# Changing a nanobody against a Bacteroides fragilis cupin

Our target was a cupin domain-containing protein from Bacteroides fragilis.

Target sequence: MHNIIRELSEITAMPTVHGIGLKRVLLYSNETVSAITQIAVTQLRSGESVEMHIHKTMDEHYIFLEGEAIMFLNDEKHICKNGTYILVCSGTEHSLEALTDIKFITIGVAY

Starting nanobody, numbered sequentially along the chain: EVQLVESGGGVVQPGGSLRLSCVASRILTDDDVMAWYRQTPGNQRDWLATIITPDTLLYADSVKGRFTVSRDNAKNTVYLQMNSLRPEDTALYYCRDLQFQYWGQGTLVTVSS

Every structure and outcome here came from computer prediction, and none was measured at the bench.

## Round 1: L98K+Q99V+Q101Y

We began in CDR3 with L98K+Q99V+Q101Y, and predicted binding deteriorated sharply from the starting design. The binder's L98 had rested against target I70, F72 and E97, its Q99 against F72, and its Q101 had hydrogen-bonded to E97. The variant had no reliable pose. Placing a charged lysine beside hydrophobic side chains may have been costly, but any of the changes could have contributed.

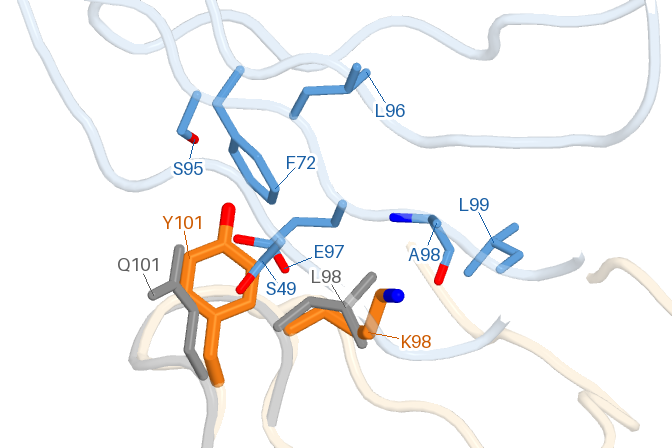
Q101Y and L98K laid onto the earlier pose near target F72 and E97, with old side chains gray, new ones orange and target residues blue. In every panel, a dashed line is a polar contact in that particular model; the discussion ignores those that don't recur across predictions.

## Round 2: Q99L

With Q99L alone, the binder was expected to bind worse. Leucine leaned on target F72 just as glutamine had, and new hydrogen bonds to target K77 and S49 appeared elsewhere. The contacts did not explain the decline, and we kept the starting design.

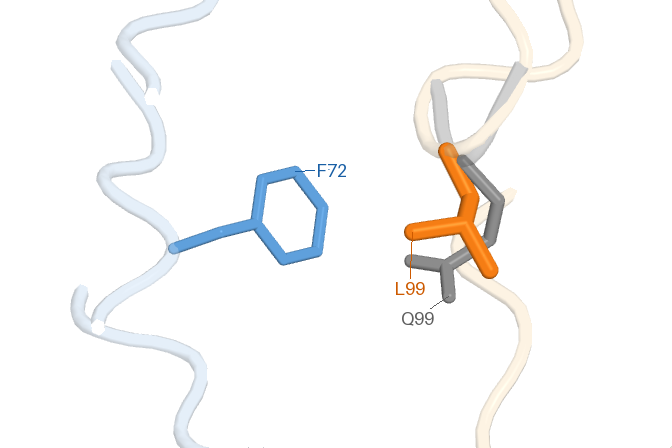
Q99L beside target F72.

## Round 3: T56K+L98M+Q99E

In silico, the affinity of T56K+L98M+Q99E fell far below that of the best design so far. Binder T56, in CDR2, had only grazed target I79, while L98 and Q99 had shared F72. No dependable pose emerged. The new glutamate might have been repelled by target E97, though that was not tested separately.

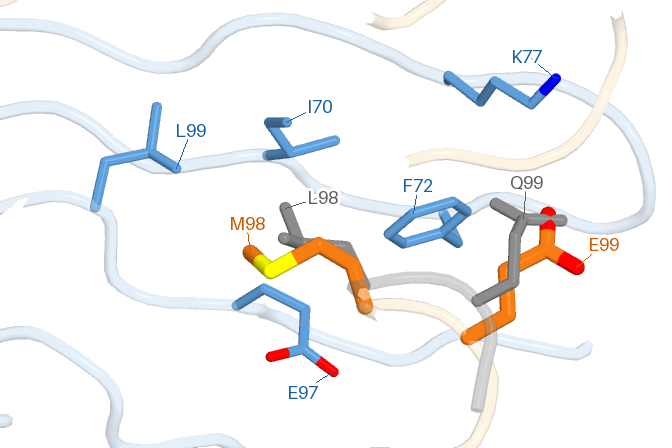
L98M and Q99E with target I70, F72, K77, E97 and L99.

## Round 4: D30N+V33I

For D30N+V33I, in CDR1, predicted binding deteriorated. Binder position 30 lost its faint touch on target K77, while I33 kept valine's contacts with F72 and K77. Elsewhere, binder Y37, I52 and L98 lost packing against target L99, K77 and F72, respectively. Perhaps the larger isoleucine nudged its neighbors aside.

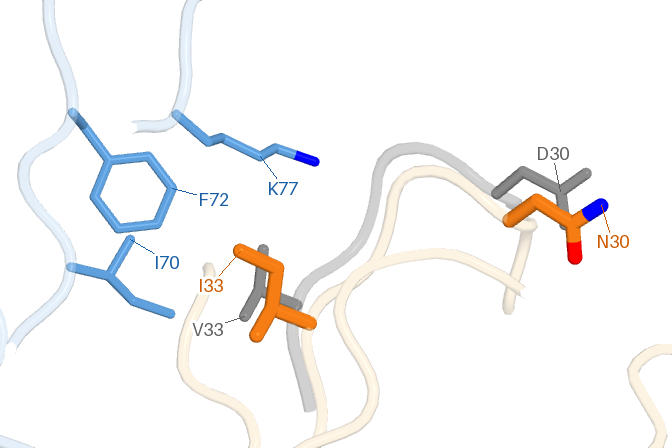
V33I and D30N near target I70, F72 and K77.

## Round 5: L58Y+R96Q

Given L58Y+R96Q, the binder was predicted to bind far worse. Its L58, in CDR2, had packed against target I79. Its R96, in CDR3, had made a salt bridge with target E97 and hydrogen bonds to the backbone of G47 and A98. Neutral glutamine cannot form that salt bridge, but without a trustworthy pose we could not divide the blame.

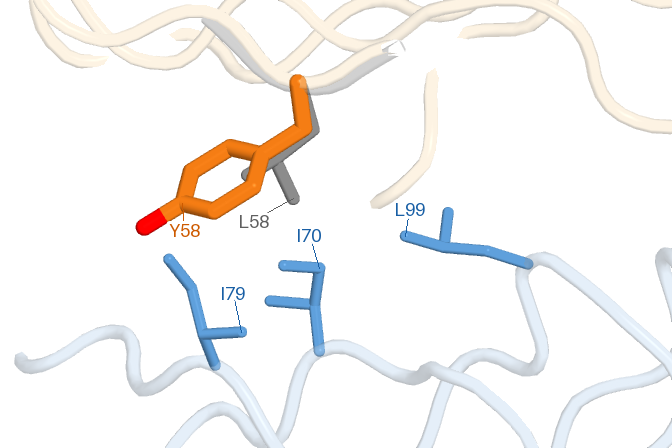
L58Y laid onto the earlier pose, with target I70, I79 and L99.

## Round 6: L58F+L98R

The computed affinity of L58F+L98R declined steeply, so the starting design still stood. Both binder leucines had met hydrophobic target residues, I79 for position 58 and I70 and F72 for position 98. The variant could not be placed with confidence, possibly because both replacements were too bulky.

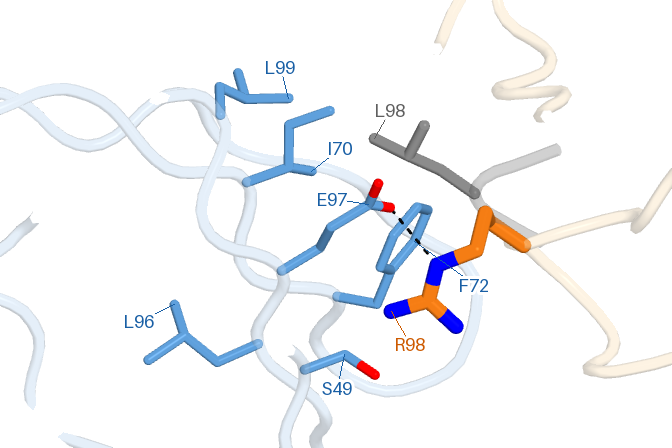
L98R with surrounding target residues, including I70, F72 and E97.

## Round 7: L98S+Q99N

With L98S+Q99N, predicted binding improved, and we carried both changes forward. Binder S98 traded leucine's packing for a hydrogen bond to target E97, while N99 only brushed F72. Binder Y37 also gained a hydrogen bond to E97, and R96 gained one to target S49, although both gave up other contacts. Shorter side chains may have let CDR3 settle more comfortably around E97.

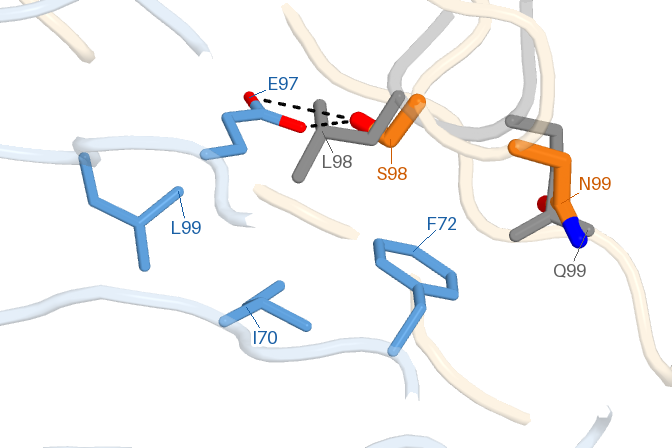
L98S and Q99N near target I70, F72, E97 and L99.

## Round 8: R96K

After R96K, the binder was expected to bind about as well as the best design so far. Lysine kept the salt bridge to target E97 and the hydrogen bond to the G47 backbone, but lost the one to S49. That suggested the positive charge mattered more than arginine's extra hydrogen bonding. Arginine stayed.

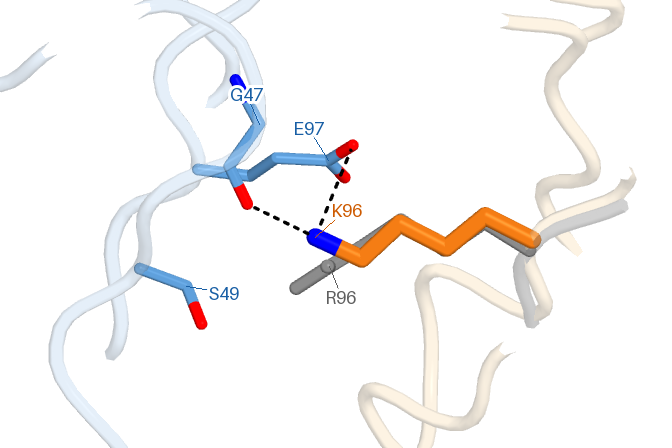
R96K with target G47, S49 and E97.

## Round 9: I52F

In silico, I52F raised affinity over the best design so far, and it was kept. This CDR2 isoleucine had packed against target I70, K77 and I79. Phenylalanine held those contacts, reached H78 and added a backbone hydrogen bond to K77, while binder N99 settled against target F72. The broad ring probably covered this strand surface more fully, including the hydrocarbon stem of K77.

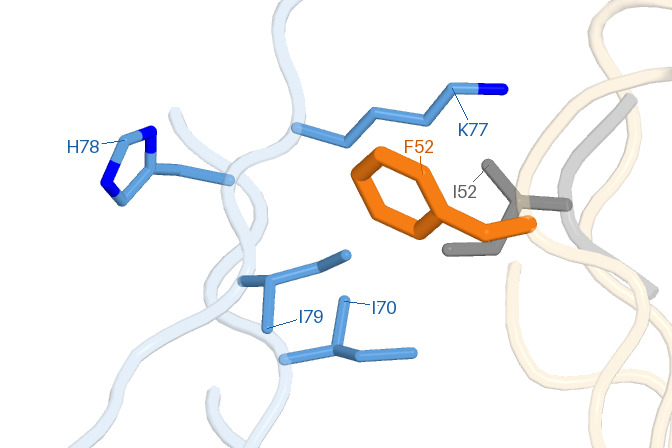
I52F against target I70, K77, H78 and I79.

## Round 10: D32S+S98A+Q101K

For D32S+S98A+Q101K, predicted binding improved, and the trio joined the best design so far. Binder K101 exchanged glutamine's hydrogen bond to the target V50 backbone for packing on S49 and a salt bridge with E97. Binder A98 lost serine's hydrogen bond but nestled against F72 and E97, while position 32, in CDR1, lost its marginal contact with K77.

Some contacts elsewhere faded, including the hydrogen bond from binder Y37 to E97. The added charge pairing was a plausible source of the gain, but no variant isolated it.

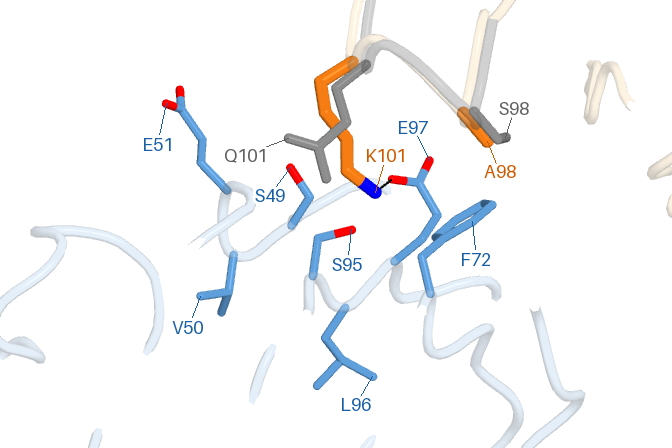
Q101K and S98A with nearby target residues, including S49, V50, F72 and E97.

## Round 11: D31T

With D31T, the binder was predicted to bind about equally well. This CDR1 position made a backbone hydrogen bond to target K77 both before and after, which may be why the side chain mattered little. We retained aspartate.

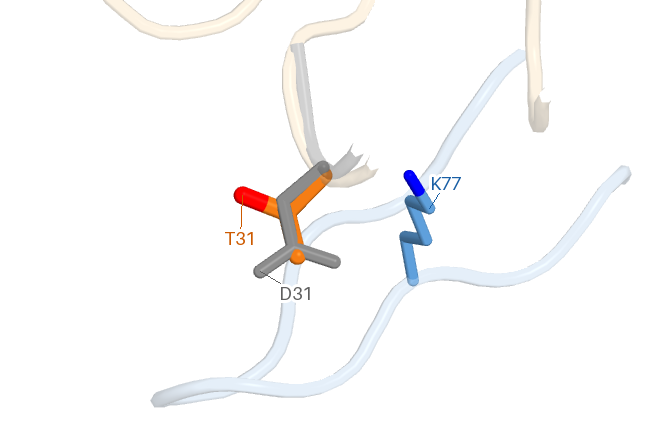
D31T beside target K77.

## Round 12: V33G+T53Q+L58W

The modelled affinity of V33G+T53Q+L58W dropped far below that of the best design so far. Binder V33 had packed against target F72 and K77, T53 in CDR2 had skimmed K77, and L58 had met I79. No convincing pose remained. Glycine removed a packing side chain and tryptophan added considerable bulk, so either could have spoiled the fit.

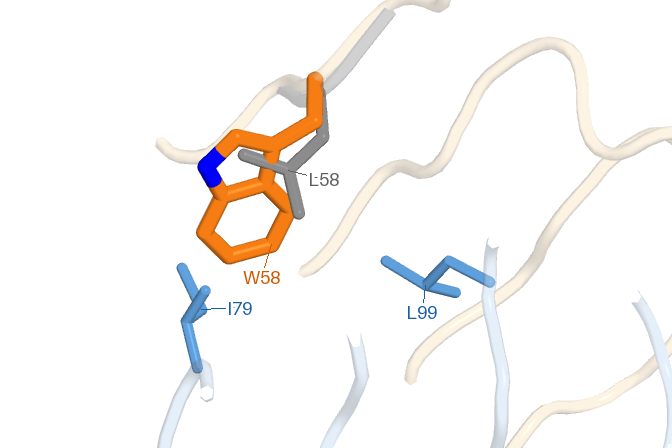
L58W laid onto the earlier pose, near target I79 and L99.

## Round 13: D31L+F52E+A98H

For D31L+F52E+A98H, predicted binding deteriorated badly. Binder D31 had hydrogen-bonded to target K77, F52 had covered I70 and K77 through I79, and A98 had sat against F72 and E97. The variant's position was uncertain. Glutamate would suit that largely hydrophobic patch poorly, and histidine might have crowded position 98.

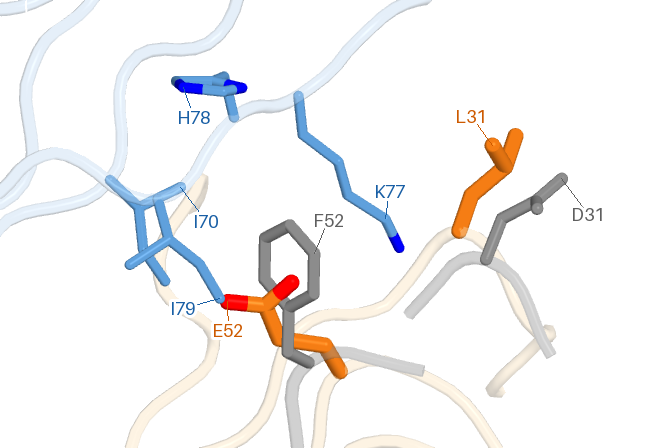
F52E and D31L laid onto the earlier pose, with target I70, K77, H78 and I79.

## Round 14: L58T

With only L58T, the binder was expected to bind far worse. Leucine had packed against target I79, whereas the shorter, more polar threonine made no lasting contact with the target. This isolated change suggested that a modest-looking hydrophobic contact mattered a great deal.

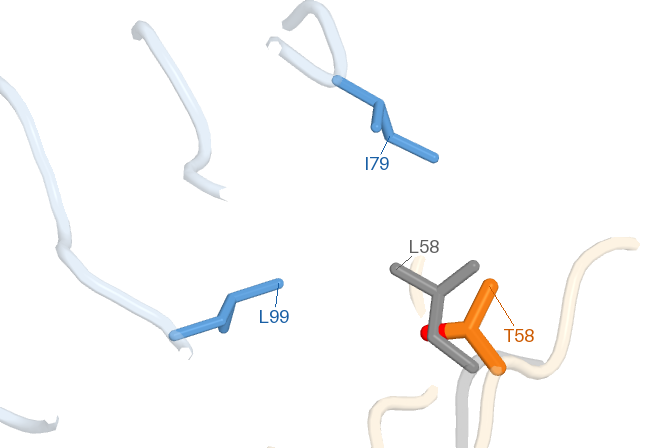
L58T near target I79 and L99.

## Round 15: L58Y+N99D

In silico, the affinity of L58Y+N99D declined sharply. Binder Y58 still reached target I79, and D99 swapped a slight touch on F72 for a salt bridge with K77. However, binder F52 lost its backbone hydrogen bond to K77 and its packing on H78. Either change might have disturbed that patch, and the new salt bridge evidently did not compensate.

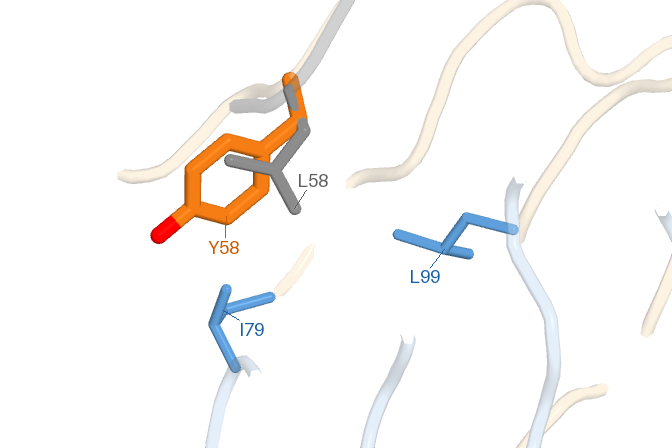
L58Y near target I79 and L99.

## Round 16: V33A

For V33A, predicted binding deteriorated greatly. Alanine still touched target K77 but no longer reached F72. Valine's branched side chain apparently supplied important packing against that ring.

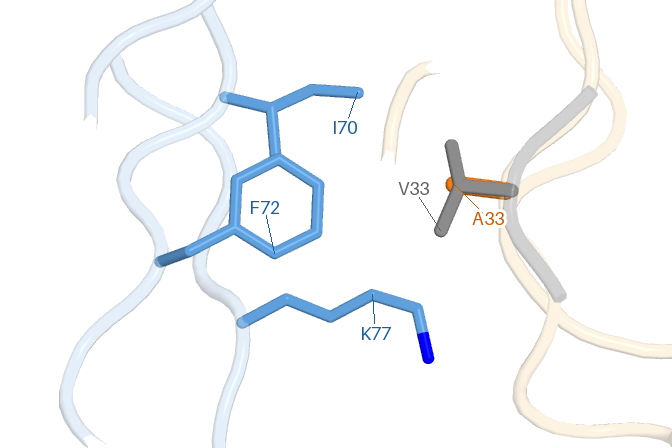
V33A with target I70, F72 and K77.

## What the predictions favored

The best design overall came from round 10 and had far better predicted binding than the start, with a confidently modelled interface. It carried D32S+I52F+L98A+Q99N+Q101K.

Final sequence: EVQLVESGGGVVQPGGSLRLSCVASRILTDDSVMAWYRQTPGNQRDWLATIFTPDTLLYADSVKGRFTVSRDNAKNTVYLQMNSLRPEDTALYYCRDANFKYWGQGTLVTVSS

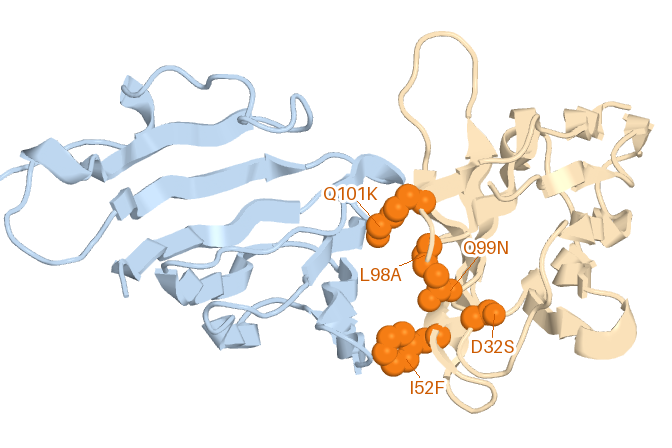
The final complex, with the target pale blue, the binder pale orange and side chains that differ from the start as orange spheres.

On the target's I70, F72, K77 and I79 surface, the predictions favored well-fitted hydrophobic side chains from the binder: phenylalanine at 52, valine at 33 and leucine at 58. Shrinking either of the last two was very costly. Every variant with an aromatic at 58, or isoleucine at 33, also fared worse, although each carried other changes.

Around target E97, they favored positive charge, with arginine or lysine at binder position 96 and probably lysine at 101. Alanine or serine at 98 and asparagine at 99 accompanied the gains. They argued against leucine at 99 and, from combined changes only, against long or bulky replacements at 98 and acids at 52 or 99.

Binder position 31 held target K77 through a backbone hydrogen bond and accepted aspartate or threonine. Finally, the binder's framework residues Y37, Q44, R45, W47 and W103 met the target around R45 to G47 and A98 to D101. They were never varied, so their side-chain preferences remained unknown.